# Fitting a nanobody to an XRE family regulator

How does a protein grip a surface that is both greasy and charged? Our site mixes leucines and methionines, which favor burial, with lysines, a glutamate and small polar residues, which give up water reluctantly. It spans helices and a short loop of an XRE family transcriptional regulator from Paenibacillus mucilaginosus.

Target: MVGVKKAVIKKEVLLSEMKRKKVLSMKELASNTGISQSTLSLIMNGKRSPGSKVIGSMIAYFECSFERLFFYDTPLTKVNNK

Starting nanobody: QVQLVESGGGLVQAGGSLRLSCAASGRTDDIDATGWFRQAPGKEREIVGAIIWILGETYYADSVRGRVTISRDYAQNTVYLQMNSLKPEDTAVYYCAASDLLFLSLLLNEANYDYWGQGTQVTVSS

Modelled complex:
């Protein structure tokens, strides 16, 4: 099994892309992407990382790159190295 | 179905401080924003401030700017209104309200809030 880094959504970018698409609520985002509202809530609260299905749906919906909306969790989030 | 319960209201002397709480229960994943409103006797209800849960972004009305702070506690589904340097004109019934809208410009309008608490009285004496 290959080690998989944990994806994290860029919340500010997500809200910016939602605004561009005139999507005003997480409920509307859930409806438009097919991602359940409870899954979105867990991701936004930091209680679940987005899986490949969520990432694919978001990228497809917003017509953007992975790097636009997501990054991988890094050691810097656990350690103050500077 | 979301229920909102305000607490922390009461009588306080001018210059004092008070912390209001708005505890949410039920389907709380339908809540993306919380607003605080107040209604003084004989006046229309007005916004005090609002917070977007996902970013912690806040708005404050000019009448309270510099004197109030809104914060959130995700673990307890609770939003707080800390009020300092209270004045007699702050006397009102204070309401919390919840919305699924994500943008502060829309949250200035009370019509965009779907869930309301029953209110808590704040009285500021001279």

Numbering runs sequentially along each chain, not by an antibody scheme. All structures and outcomes here are computed, and none is measured.

At the outset, the binder's CDR3 loop covers target Leu15, Met18, Lys19 and the stretch from Leu24 to Met26. CDR2 meets target Lys11, Glu12, Leu15 and Met44, while CDR1 hydrogen-bonds to target Gln37. Each trial modifies the running best, initially this starting design, and is compared with it.

## Trial 1: F103D

Binder Phe103, in CDR3, rests against target Leu15, Lys19 and Leu24. With aspartate here, predicted binding is far weaker, and the change is dropped. No reliable pose emerges, so we cannot read new contacts. Presumably a short, charged side chain is a poor substitute for a ring beside two leucines.

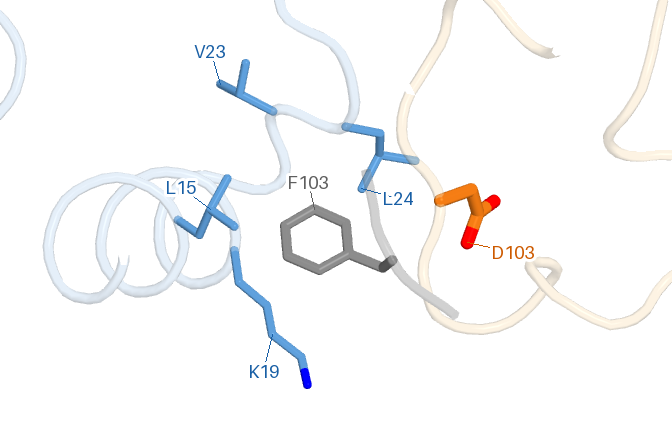
F103D, overlaid on the earlier design's pose near target Leu15, Lys19, Val23 and Leu24, with the old side chain gray, the new one orange and target residues blue. In every panel, a dashed line is a polar contact in that particular model; the discussion ignores those that don't recur across predictions.

## Trial 2: S105E

Binder Ser105, also in CDR3, has no consistent contact with the target. The glutamate variant outperforms the start in silico and becomes the running best. Glu105 forms a salt bridge with target Lys19, probably helping because it adds a charge pair while leaving the hydrophobic contacts in place.

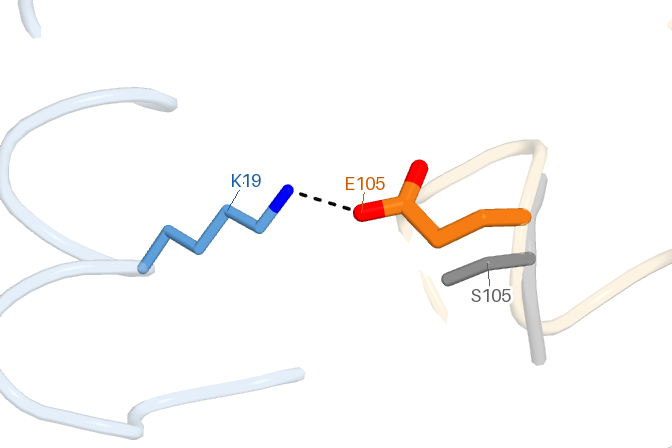
S105E with target Lys19.

## Trial 3: I54R

In CDR2, binder Ile54 touches target Met44, and its backbone hydrogen-bonds to target Lys11. Arginine scores below the running best and is discarded. It keeps Met44 and hydrogen-bonds to target Ser41, but loses the Lys11 bond. Other binder contacts with target Glu12, Met18 and Ser25 also disappear, suggesting that the long side chain disturbs the wider fit.

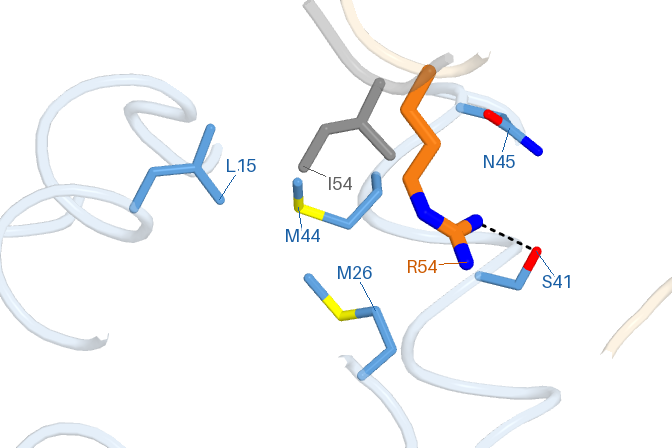
I54R among target Leu15, Met26, Ser41, Met44 and Asn45.

## Trial 4: A33G+L102V

Binder Ala33, in CDR1, makes no regular target contact. Leu102, in CDR3, touches target Leu15, Met18, Ser25 and Met26, and shares a backbone-to-backbone hydrogen bond with target Leu24. Predicted binding is stronger, and both changes carry forward.

Val102 retains Leu15, Met26 and the backbone bond, while binder Phe103 picks up Met18. Gly33 still finds no partner. The smaller valine may let the ring settle in, but we cannot divide the credit between the changes.

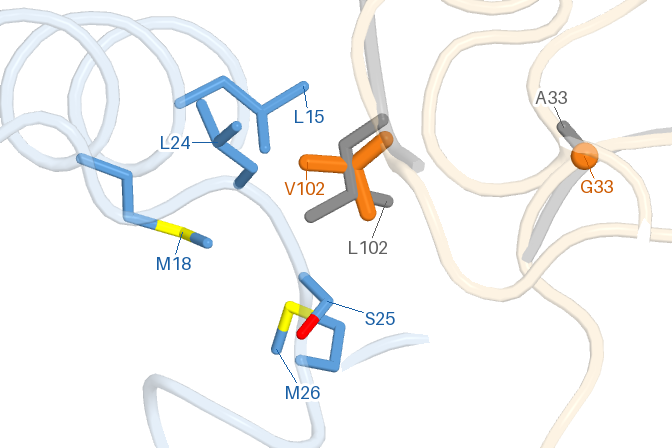
A33G+L102V with target Leu15, Met18, Leu24, Ser25 and Met26.

## Trial 5: L55E

Binder Leu55, in CDR2, lies against target Lys11, Glu12 and Leu15. Glutamate underperforms in silico, so leucine stays. Glu55 still touches Leu15, but its negative charge sits close to Glu12. That repulsion likely outweighs the hydrogen bonds gained by binder Asp32 and Ile54.

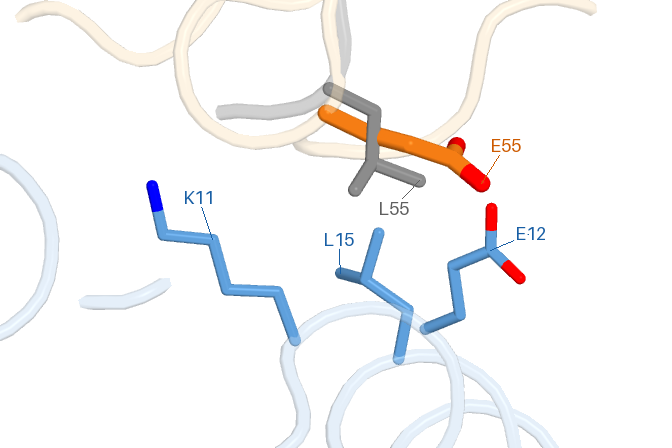
L55E beside target Lys11, Glu12 and Leu15.

## Trial 6: V102P

Binder Val102 contacts target Leu15 and Met26 and makes the backbone bond to target Leu24. The proline variant scores far below the running best and is set aside. Only its Leu15 contact survives, and binder Leu106 also lets go of Leu24. Proline has no amide hydrogen to donate and restricts the backbone, which plausibly explains the broken pairing.

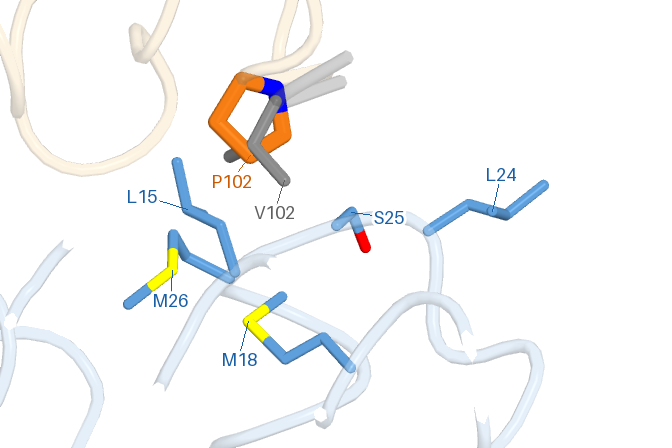
V102P with target Leu15, Met18, Leu24, Ser25 and Met26.

## Trial 7: D32G

In CDR1, binder Asp32 leans on target Met26. Glycine makes predicted binding stronger, giving a new running best. Gly32 has no lasting target contact, so no new interaction explains the gain. Removing a charge from beside methionine may help, as may a more flexible loop.

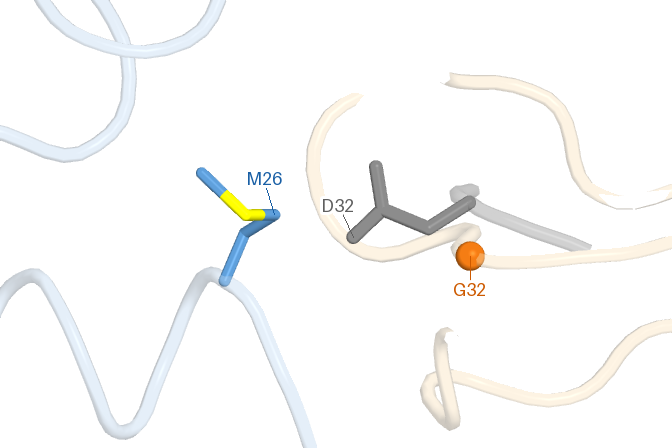
D32G near target Met26.

## Trial 8: D100N+L101M+F103D

In CDR3, binder Asp100 touches target Ser25, Leu101 touches target Leu24, and Phe103 meets target Leu15, Met18, Lys19 and Leu24. The combination underperforms by a wide margin in silico, and none of it is kept.

Asn100 holds Ser25, but Met101 only grazes Leu24 and Asp103 merely brushes Lys19. Losing the ring is the likeliest cause, since F103D alone is already very damaging in trial 1.

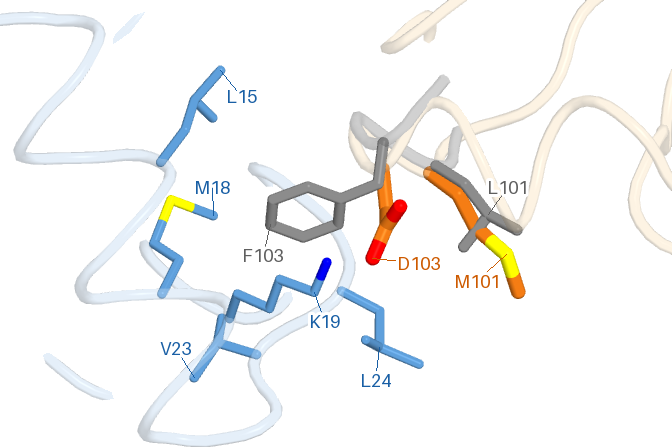
F103D and L101M with target Leu15, Met18, Lys19, Val23 and Leu24.

## Trial 9: L106H

Binder Leu106, in CDR3, sits against target Leu24. Histidine leaves predicted binding about the same, and we keep leucine. His106 makes the same contact, suggesting that this position tolerates some polarity.

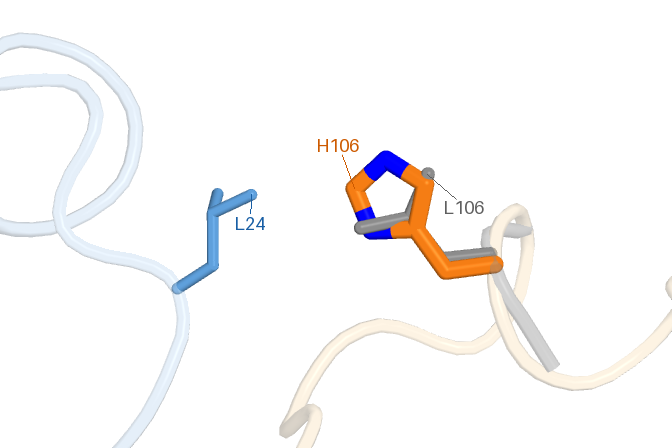
L106H next to target Leu24.

## Trial 10: D29N+I54F

Binder Asp29, in CDR1, hydrogen-bonds to target Ser41 and, through its backbone, to target Gln37. Ile54 now touches target Lys11, Leu15 and Met44. The pair scores below the running best and goes no further.

Asn29 preserves the aspartate's contacts, whereas Phe54 keeps Met44 but trades Lys11 and Leu15 for target Met26. The bulkier ring is the natural suspect, although neither change is tested alone.

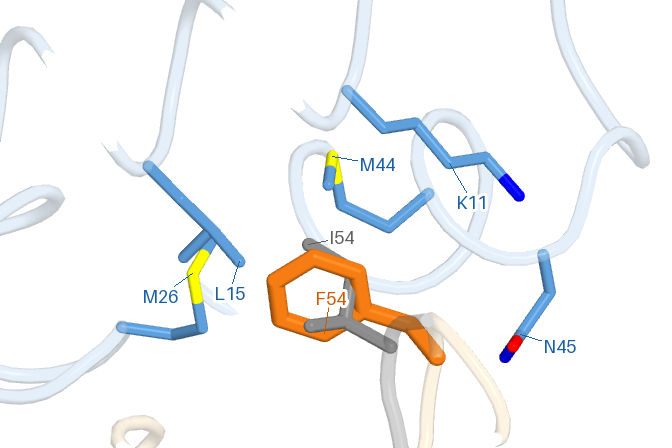
I54F among target Lys11, Leu15, Met26, Met44 and Asn45.

## Trial 11: L101Y

Binder Leu101 rests on target Leu24. Tyrosine performs about equally in silico and is not adopted. It also rests on Leu24, so the larger side chain apparently has room but finds nothing extra.

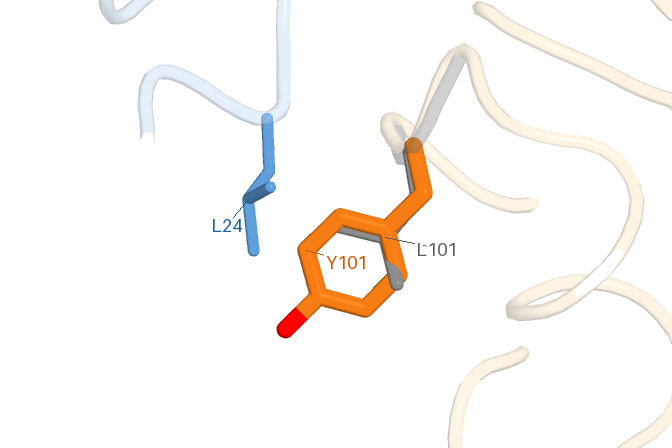
L101Y beside target Leu24.

## Trial 12: E105D

Binder Glu105 makes the salt bridge to target Lys19. Aspartate scores roughly level, and glutamate remains. Asp105 keeps the bridge, and the binder's framework Tyr74 gains a contact with target Lys47. Charge seems to matter more than length at position 105.

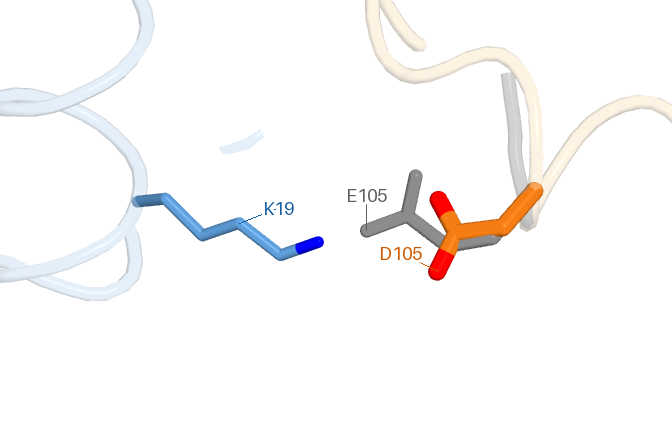
E105D with target Lys19.

## Trial 13: G32N+E57S

Neither binder Gly32 nor Glu57, in CDR2, regularly contacts the target. Predicted binding is essentially unchanged, so the running best stands.

Asn32 touches target Met26, Ser57 stays unengaged, and binder Asp100 gains hydrogen bonds to target Ser25 and the Lys27 backbone. These bring no net benefit, perhaps because they only replace bonds to water.

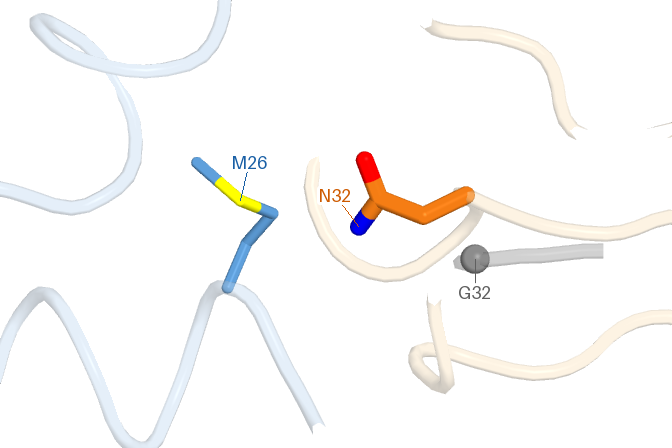
G32N near target Met26.

## Trial 14: L55F

Binder Leu55 touches target Lys11, Glu12 and Leu15. With phenylalanine, predicted binding is weaker, and the change is rejected. The ring meets the same residues, so the contacts do not explain the loss. Leucine's shape may simply fit better.

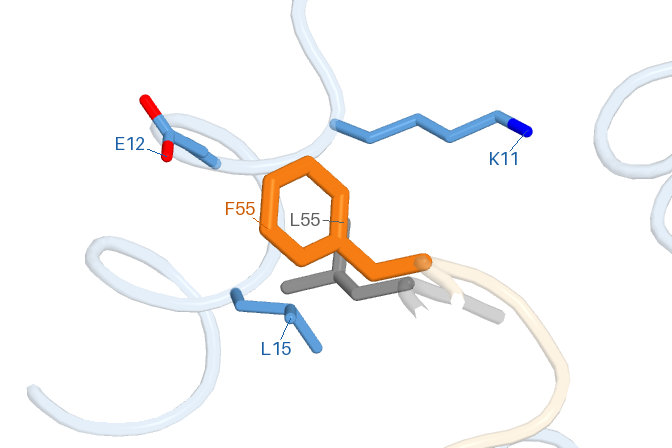
L55F beside target Lys11, Glu12 and Leu15.

## Trial 15: I52T+D100E+N109R

Binder Asp100 touches target Ser25, while Ile52 in CDR2 and Asn109 in CDR3 have no persistent target partners. This variant outperforms the running best in silico and takes its place.

Glu100 forms a salt bridge with target Lys27, presumably thanks to its longer reach. Thr52 and Arg109 remain out of contact. The bridge is an appealing explanation, but the other changes could contribute indirectly.

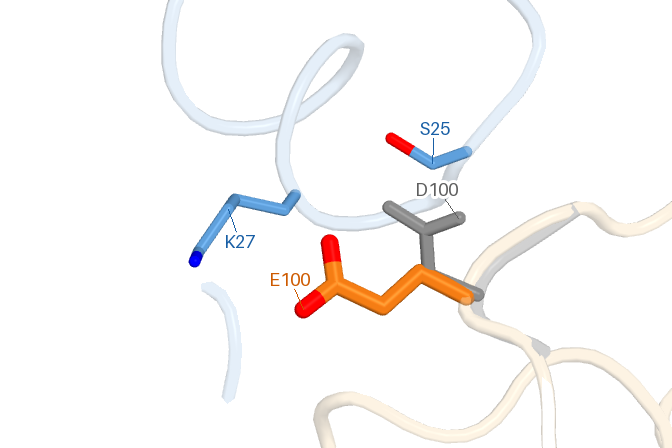
D100E with target Ser25 and Lys27.

## Trial 16: L101I

Binder Leu101 still lies against target Leu24. Isoleucine scores about the same and is not carried forward. It only skims Leu24, and binder Val102 loses target Ser25 and Met26. Close packing at position 101 appears dispensable.

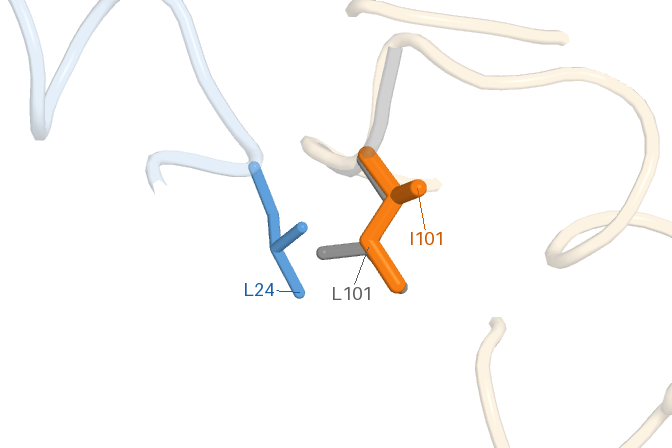
L101I beside target Leu24.

## Trial 17: F103Y

Binder Phe103 nestles among target Leu15, Met18, Lys19 and Leu24. Tyrosine makes little difference to predicted binding, so phenylalanine stays. Tyr103 hydrogen-bonds to the target backbone at Lys19 and Val23 but loses Met18, while binder Leu106 loses Leu24. The gains and losses may cancel.

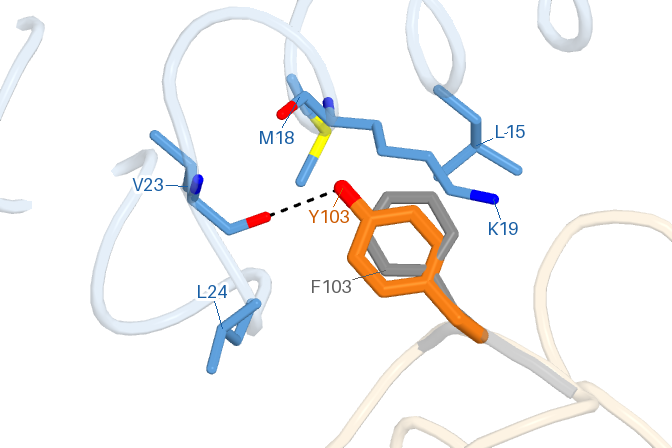
F103Y among target Leu15, Met18, Lys19, Val23 and Leu24.

## Trial 18: E100Q+F103L

Binder Glu100 pairs with target Lys27, and Phe103 contacts target Leu15, Met18, Lys19 and Leu24. The double change underperforms in silico and is dropped.

Neutral Gln100 loses the salt bridge and only glances off target Leu24 through Lys27. Leu103 keeps just Leu15 and Lys19. Binder Trp53 newly touches target Met26, Ser41 and Met44, evidently without compensating. Lost charge, lost ring or both could be responsible.

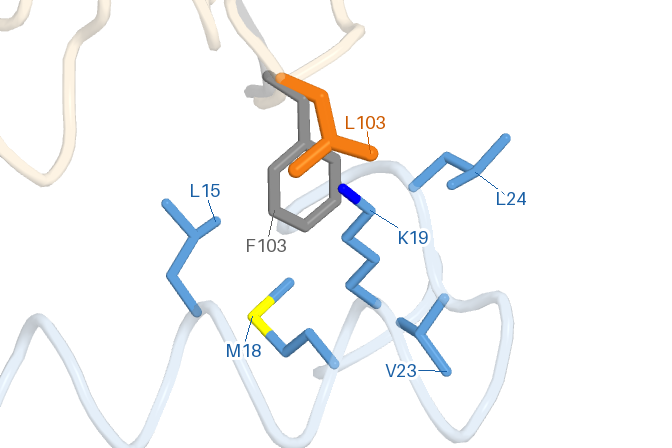
F103L among target Leu15, Met18, Lys19, Val23 and Leu24.

## What this target wants

The best design overall comes from trial 15 and carries D32G+A33G+I52T+D100E+L102V+S105E+N109R. Its predicted binding is far stronger than the start's, and its interface is modelled with confidence.

Final nanobody: QVQLVESGGGLVQAGGSLRLSCAASGRTDDIGGTGWFRQAPGKEREIVGAITWILGETYYADSVRGRVTISRDYAQNTVYLQMNSLKPEDTAVYYCAASELVFLELLLREANYDYWGQGTQVTVSS

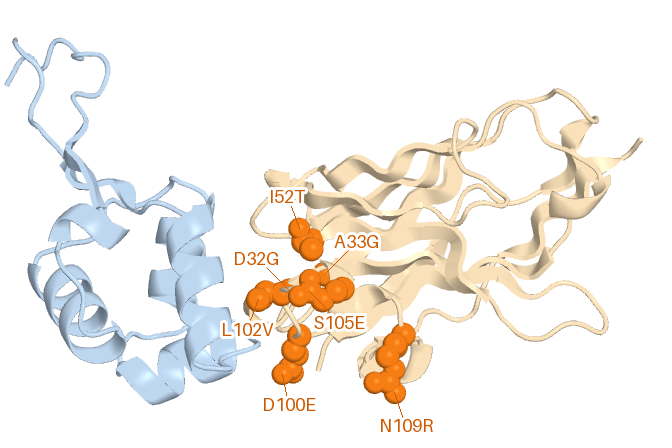
The final complex, with the target pale blue, the binder pale orange and side chains that differ from the start as orange spheres.

The predictions favor a hydrophobic core flanked by acids. Binder position 103 suits an aromatic ring, phenylalanine or tyrosine, against target Leu15, Lys19 and Leu24. Position 102 suits valine or leucine, with a backbone able to pair with target Leu24. Either acid at 105 reaches target Lys19, and glutamate at 100 reaches target Lys27, though its benefit is never isolated.

In CDR2, the predictions favor isoleucine at 54 and leucine at 55 over the charged or aromatic alternatives tried. In CDR1, glycine is preferred to aspartate at 32, while Asp29 and Asp30 keep hydrogen bonds to target Gln37. Binder positions 101 and 106 are forgiving.

The predictions argue most strongly against aspartate at binder position 103 and proline at 102, and also against an acid at 55, where it faces target Glu12.